# Reading a minibinder's interface with a phage Cro-like repressor

The surface this binder covers is mostly helical and largely polar, with lysines, arginines, serines and glutamines lying beside a small nonpolar patch. It belongs to a phage Cro-like repressor from Lactobacillaceae, and the sequence shown may be a single domain of that protein.

Target sequence: MPKINLSFIKKRRQSLGLNQSEMAKRLGMSSKSNYSRYETGIYTFDSTHVPLLAAALKVSMDSLYTRKVSNLETLSNIPAQREEAVK

Starting minibinder, 93 residues: MSEEELSKEALEQIEIAIEMVDDFIKDDPGGGDVSEDDAKDFVGVFSELFGPEAYKVFLRRLEKAVEELLNSEYGKSAKKMLKAVRKARKEAQ

The predicted pose of the binder on its target:
Amino acid sequence: MPKINLSFIKKRRQSLGLNQSEMAKRLGMSSKSNYSRYETGIYTFDSTHVPLLAAALKVSMDSLYTRKVSNLETLSNIPAQREEAVK
Amino acid sequence: MSEEELSKEALEQIEIAIEMVDDFIKDDPGGGDVSEDDAKDFVGVFSELFGPEAYKVFLRRLEKAVEELLNSEYGKSAKKMLKAVRKARKEAQ
């Protein structure tokens, strides 16, 4: 199962000039502390966060996930990946 | 006993946690972004991740690291974090 790429999220956020308090607001989180727990990996982002992360970071949802090997993932994209589309 | 009672893994986790708090403070170069409640809540999370001795070592080392930020551009946030760390140290004794 692909995992949310925390390093990418941090680097992308910083490249956009967004601080953690602004991310908290965009994700509907109550505080900077709450957001920071997710970006550090103490808490795990879940599927409800993914569309909001993508919107806040101006990237596709697919960009938020780690890829194991892009060529192999491309070759295996066909029917198996459709099961992920449930959400 | 000394910090050498702690495993190598525990000491590494402490260093990682200190870096997380450093990043938390420095994510606001104006220094006004961290509330007292934010600081308390974030530091408190580590009490669940560490055993009691590791948490005491974490807080002691964190206090020194945060003190180094008081005269920096992060000083406002560092001051609130330092207050939270000092309270946590008293409670952990």

The binder meets this surface with its first two helices and the loop between them. Each candidate makes one mutation in the parent sequence, meaning the best design so far, and is judged against it. All the structures and effects on binding come from computation, not measurement.

## V45F

What happens when Val45, in the binder's second helix, grows into a phenylalanine? Predicted binding is weaker. The valine rests against the target's Arg37 and Ile42, and with the ring in its place the binder cannot be positioned reliably. The site may be too tight for so large a group.

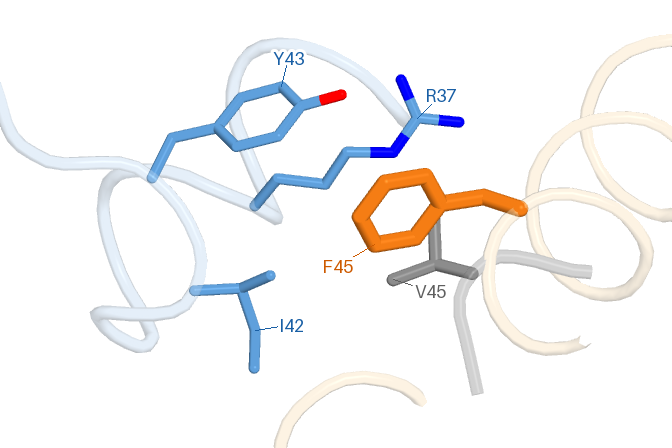
V45F with the old side chain in gray, the new one in orange, and target residues Arg37, Ile42 and Tyr43 in blue. These views use one predicted model apiece and draw its polar contacts as dashes; a bond that most other predictions lack is treated as absent in the text.

## F24Y

Does adding a hydroxyl to Phe24, in the binder's first helix, make a difference? The candidate is predicted to bind more tightly, and it becomes the parent sequence. Phenylalanine touches the target's Lys32, Ser33 and Ser36, whereas tyrosine keeps only the packing and backbone hydrogen bond with Lys32. These contacts do not explain the gain, though a more polar ring may suit such polar surroundings.

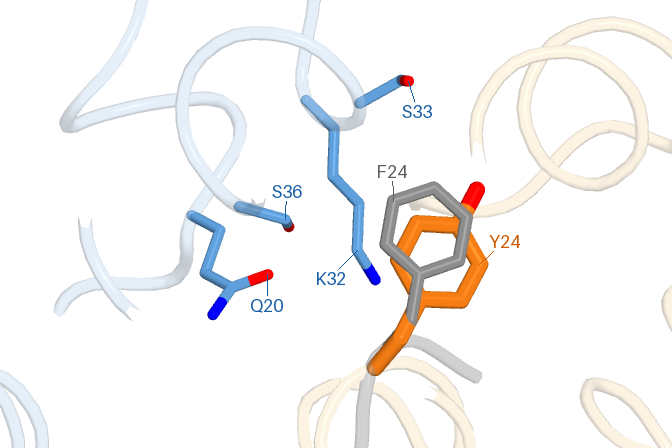
F24Y beside the target's Gln20, Lys32, Ser33 and Ser36.

## D41Q

How does a neutral glutamine fare in place of Asp41 in the binder's second helix? The mutation is predicted to be deleterious. Aspartate forms a salt bridge with the target's Arg37 and a hydrogen bond with its Ser33. Glutamine instead bonds to the target's Ser31 and makes a backbone hydrogen bond with Arg37, while the binder's Val45 loses touch with target Ile42. The new bonds probably do not repay the lost charge pair.

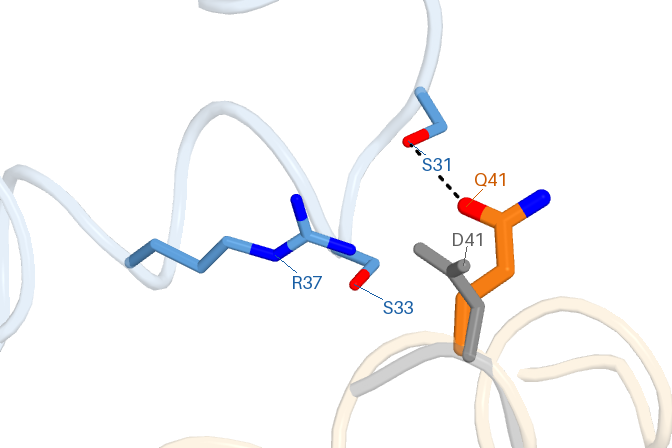
D41Q with target Ser31, Ser33 and Arg37, the old binder superimposed on the new pose.

## D38L

What if Asp38, also in the binder's second helix, becomes leucine? Predicted binding is much weaker, and no dependable arrangement of the complex emerges. The aspartate lies against the target's Ser33 and hydrogen bonds to its backbone. Leucine has a similar branched shape but cannot make that bond, so it may leave a backbone group without a partner.

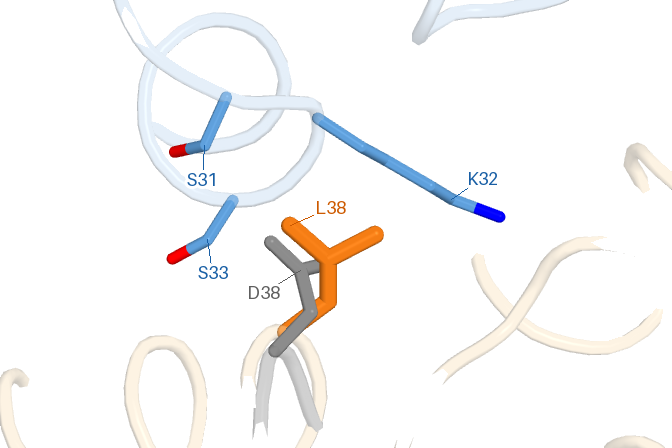
D38L overlaid on the parent's pose, with target Ser31, Lys32 and Ser33.

## M20I

How does the complex respond when Met20, in the binder's first helix, becomes isoleucine? The change is predicted to stabilize it, and M20I joins F24Y in the parent sequence. Both side chains lean on the target's Thr40 and Ile42, so no new partner accounts for the result. Isoleucine has fewer rotatable bonds and may give up less freedom when it settles on this patch.

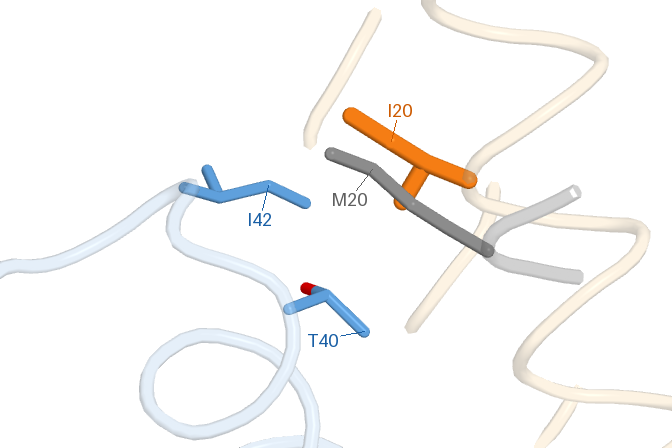
M20I next to the target's Thr40 and Ile42.

## F42Q

What comes of exchanging Phe42, in the binder's second helix, for glutamine? This candidate is predicted to bind far more weakly. The ring spans the target's Ser33, Ser36, Arg37 and Ile42, while glutamine offers only a hydrogen bond to Ser36. The binder shifts, gaining some contacts elsewhere but drawing its Ile20 away from target Ile42. A polar link seems a poor substitute for broad packing.

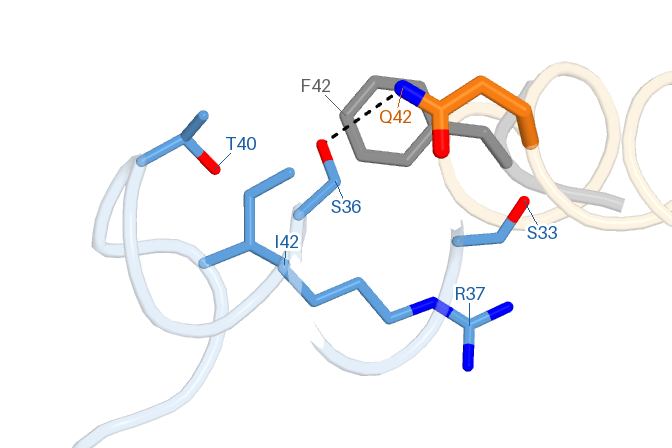
F42Q among target residues Ser33, Ser36, Arg37, Thr40 and Ile42.

## V45F alongside F24Y and M20I

How does V45F behave now that the binder carries Tyr24 and Ile20? It is predicted to be strongly deleterious. This time the ring finds a place, keeping valine's contacts with the target's Arg37 and Ile42 and reaching Tyr43 as well. Contacts along the first helix change, however: binder Asp27 loses its hydrogen bond to target Gln14, and binder Asp23 replaces it near the negative target Glu39. The extra bulk may disturb how the rest of the binder sits.

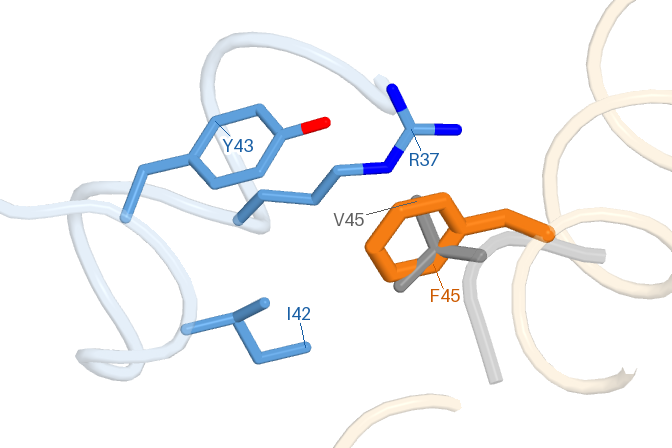
V45F with the target's Arg37, Ile42 and Tyr43.

## D33L

What does leucine do in place of Asp33 in the binder's loop? It is predicted to destabilize the complex greatly, leaving the binding geometry uncertain. The aspartate hydrogen bonds to the target's Asn19 and Ser21 and to the backbone of Gln20 and Ser21, and it pairs with the charge of target Lys32. A hydrocarbon side chain can supply none of these bonds, which probably explains the loss.

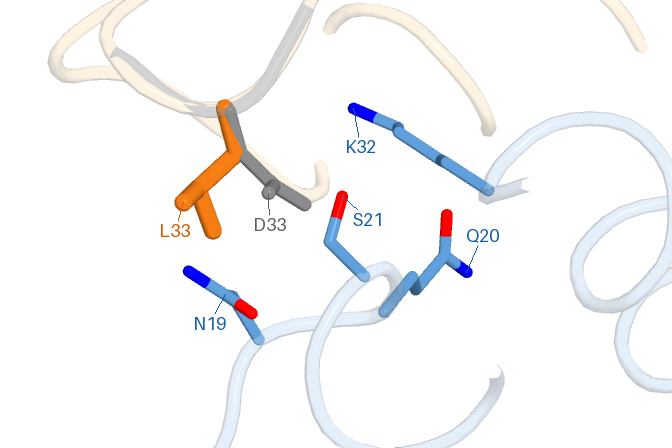
D33L placed on the parent's pose, near target Asn19, Gln20, Ser21 and Lys32.

## D33V

And if the binder's Asp33 becomes the smaller valine? Again predicted binding is much weaker, with no trustworthy placement of the binder. Since a smaller side chain also fails, the likely problem is the missing carboxylate and its bonds to the target's Ser21, Lys32 and their neighbors.

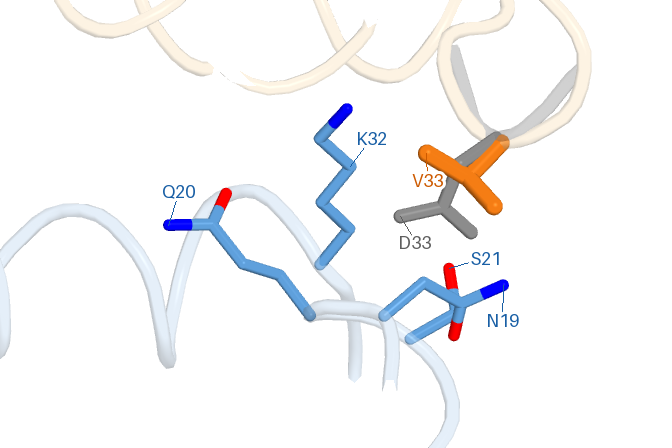
D33V overlaid on the parent's pose, with target Asn19, Gln20, Ser21 and Lys32.

## D27Y

What follows when Asp27, in the binder's first helix, turns into tyrosine? The candidate is predicted to bind much more weakly. Although the aspartate sits near the like charge of target Glu39, it makes a salt bridge with the target's Arg13, hydrogen bonds to Gln14 and touches Gln20. The tyrosine version has no well-defined fit, suggesting that those attractions outweigh the repulsion.

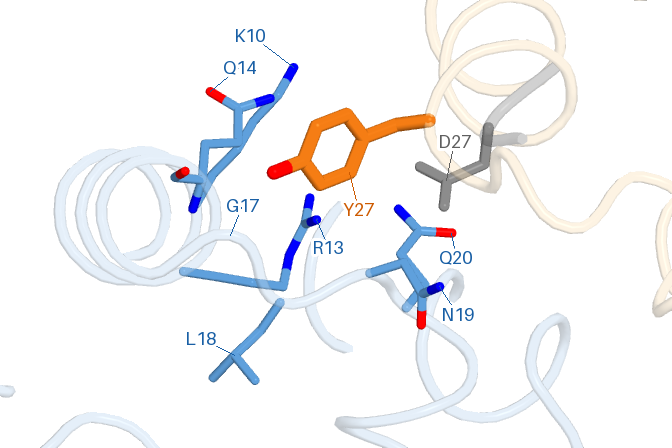
D27Y with nearby target residues, including Lys10, Arg13, Gln14 and Gln20.

## D38E

Does it matter if the binder's Asp38 keeps its charge but lengthens to glutamate? The mutation is predicted to be highly deleterious. Glutamate still reaches the backbone of target Ser33 and even adds a hydrogen bond to that residue, but it no longer touches target Lys32. The binder moves, parting its Ile20 from target Ile42 and its Asp27 from target Gln14. Taken with D38L, this suggests that both polarity and length matter here.

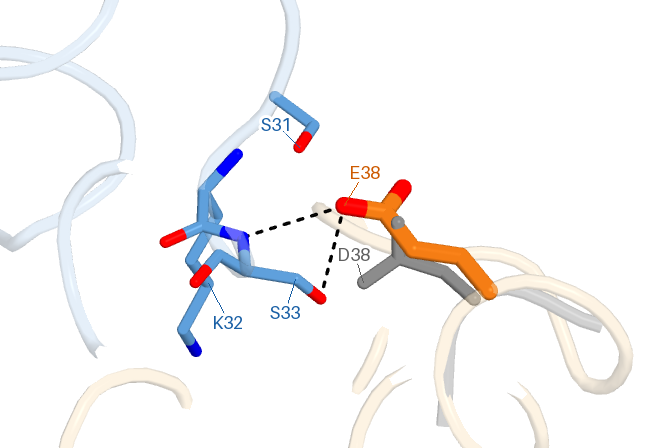
D38E with target Ser31, Lys32 and Ser33, the old binder superimposed on the new pose.

## F46Y

What is the effect of a hydroxyl on Phe46, in the binder's second helix? Predicted binding is far weaker, and the complex takes no reliable shape. Phenylalanine sits against the target's nonpolar Ile42, where a hydroxyl might be buried without a bonding partner. The same chemical change can evidently have opposite predicted effects at different sites.

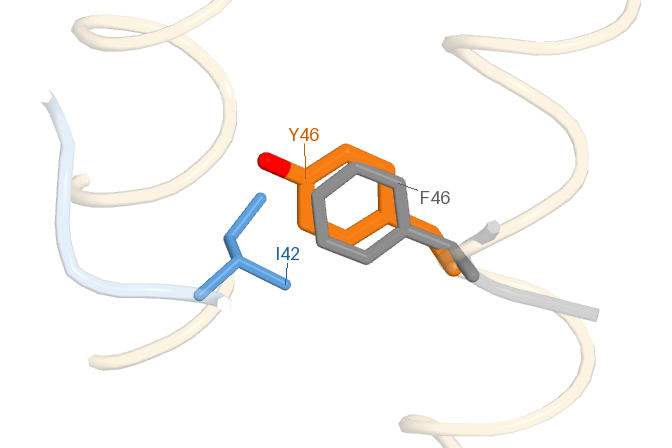
F46Y beside the target's Ile42.

## L49R

How does arginine fare in place of Leu49, farther along the same binder helix? It is predicted to destabilize the complex severely. Leucine only grazes the target's Ile42, and the candidate's own contacts are too uncertain to read, so contacts say little here. A positive charge may be unwelcome near a surface rich in arginine and lysine, or the leucine may support the binder's fold.

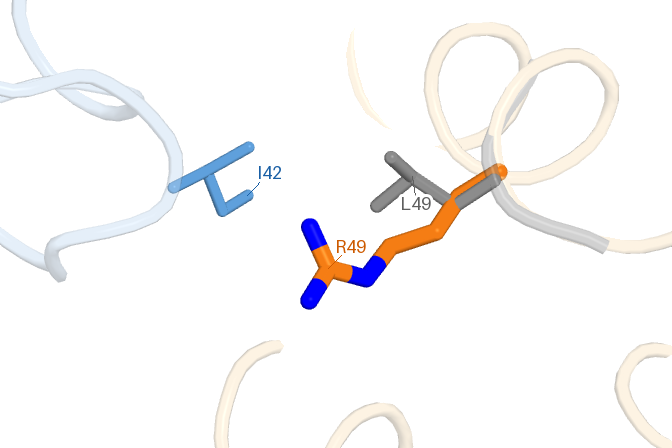
L49R set on the parent's pose, with target Ile42.

## F42S

What if the binder's Phe42 becomes serine? The candidate is predicted to bind much more weakly, and where it would sit is unclear. Serine is too short to cover the stretch from target Ser33 to Ile42, so it probably leaves a gap in the middle of the interface.

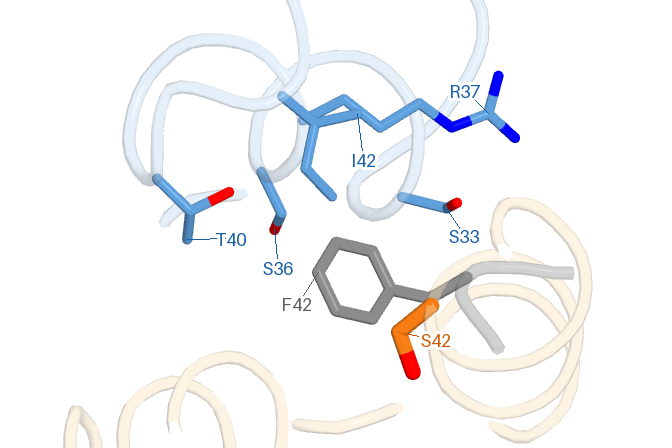
F42S overlaid on the parent's pose, among target Ser33, Ser36, Arg37, Thr40 and Ile42.

## D33T

Can threonine, which is able to hydrogen bond, take the place of the binder's Asp33? Predicted binding is far weaker, with no convincing bound arrangement. A neutral hydroxyl cannot form the salt bridge to target Lys32, and it probably cannot reproduce the bonds around target Ser21 either. Polarity alone appears insufficient.

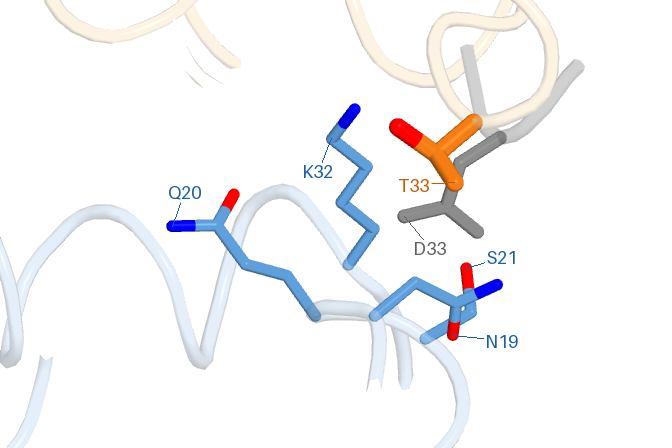
D33T placed on the parent's pose, with target Asn19, Gln20, Ser21 and Lys32.

## D27P

What does proline do at the binder's Asp27? This mutation is predicted to be strongly deleterious, and the binder finds no clear position. Like tyrosine, proline removes the carboxylate that engages the target's Arg13 and Gln14. It also lacks a backbone amide hydrogen and may distort the helix.

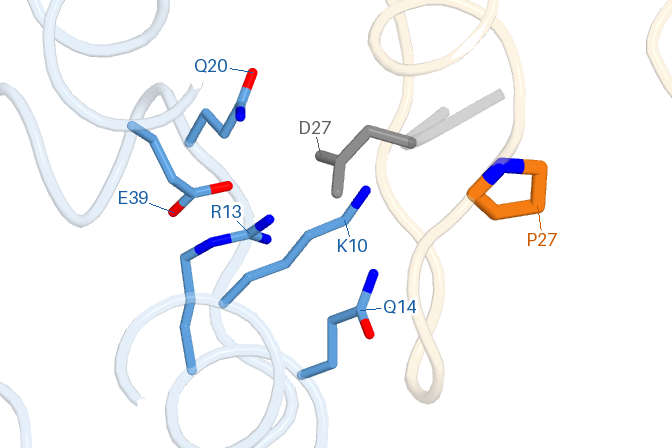
D27P set on the parent's pose, near target Lys10, Arg13, Gln14, Gln20 and Glu39.

## V34T

What happens when Val34, in the binder's loop, becomes threonine? Predicted binding is stronger, and V34T enters the parent sequence. Valine scarcely reaches the target's Lys32, while threonine, with nearly the same shape, hydrogen bonds to it. Next door, binder Asp33 gains a backbone hydrogen bond with that lysine and gives up its bond to target Asn19. Surrounding the lysine with more polar partners plausibly accounts for the gain.

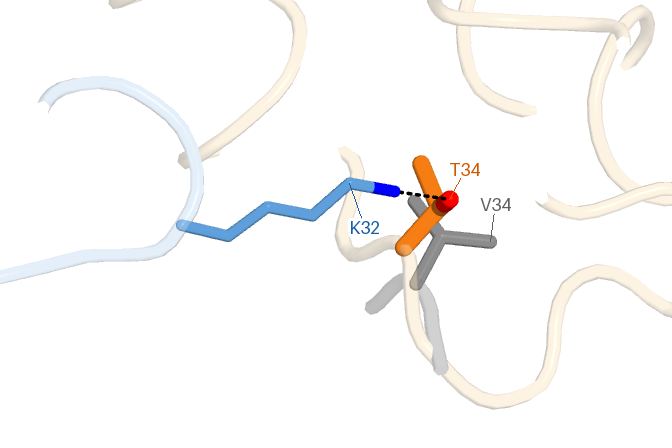
V34T next to the target's Lys32.

## F42T

How does threonine fare in place of the binder's Phe42? It is predicted to destabilize the complex greatly. Of the ring's broad contact, only a faint touch on target Ser33 remains. The binder shifts, its Asp27 takes new partners, and its Ile20 leaves target Ile42. Together with glutamine and serine, this result points to a need for a large nonpolar side chain.

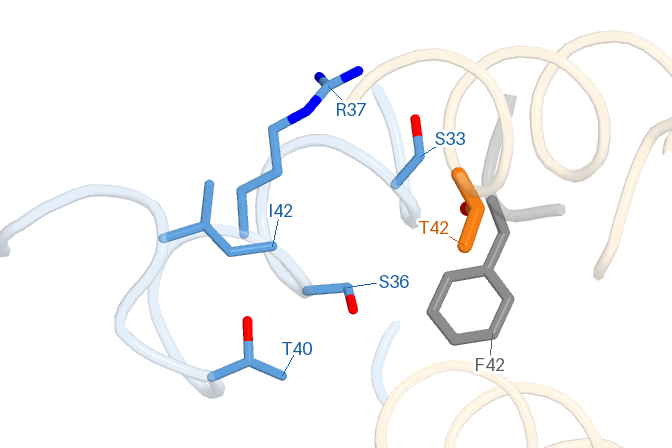
F42T among the target's Ser33, Ser36, Arg37, Thr40 and Ile42.

## Y24F

With Ile20 and Thr34 in place, what if the binder's Tyr24 returns to phenylalanine? The candidate is predicted to bind far more weakly, so tyrosine stays. Either ring rests on the target's Lys32 and Ser36, and these contacts do not explain the difference. Elsewhere, binder Asp33 regains its bond to target Asn19, but binder Asp38 loses its hold on target Ser33. The hydroxyl may therefore act indirectly, through the binder's seating.

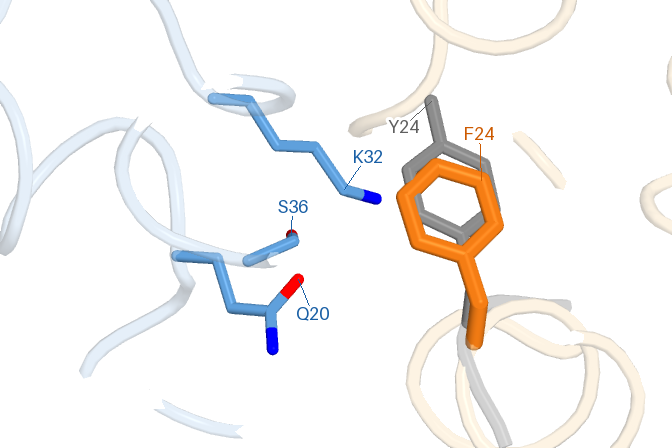
Y24F beside target Gln20, Lys32 and Ser36.

## The resulting design and what the target favors

The best design carries M20I, F24Y and V34T, and it is predicted to bind much more tightly than the starting sequence, with a confidently modelled interface.

Final sequence: MSEEELSKEALEQIEIAIEIVDDYIKDDPGGGDTSEDDAKDFVGVFSELFGPEAYKVFLRRLEKAVEELLNSEYGKSAKKMLKAVRKARKEAQ

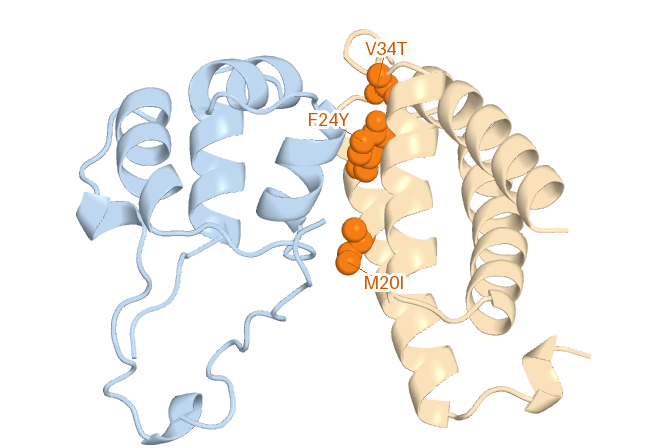
The whole final complex, with the target in pale blue, the binder in pale orange and the side chains that differ from the start as orange spheres.

The predictions favor a binder that meets the target's positive charges and exposed backbone with aspartates. Binder Asp27 pairs with target Arg13, binder Asp41 with target Arg37, and binder Asp38 with the backbone of target Ser33. The target's Lys32 is a focal point, held by salt bridges from the binder's Asp28 and Asp33, a hydrogen bond from Thr34 and the ring at position 24, where tyrosine is preferred to phenylalanine.

Around the target's Ile42, the predictions favor closely fitted nonpolar side chains on the binder: isoleucine at 20, a broad phenylalanine at 42, a compact valine at 45 and phenylalanine at 46. They argue against removing the charge at binder positions 27, 33, 38 or 41, lengthening Asp38, putting smaller polar residues at 42, or adding a ring at 45, a hydroxyl at 46 or arginine at 49. The mutations predicted to be beneficial all keep roughly the same size while adjusting shape or hydrogen bonding to the neighboring surface.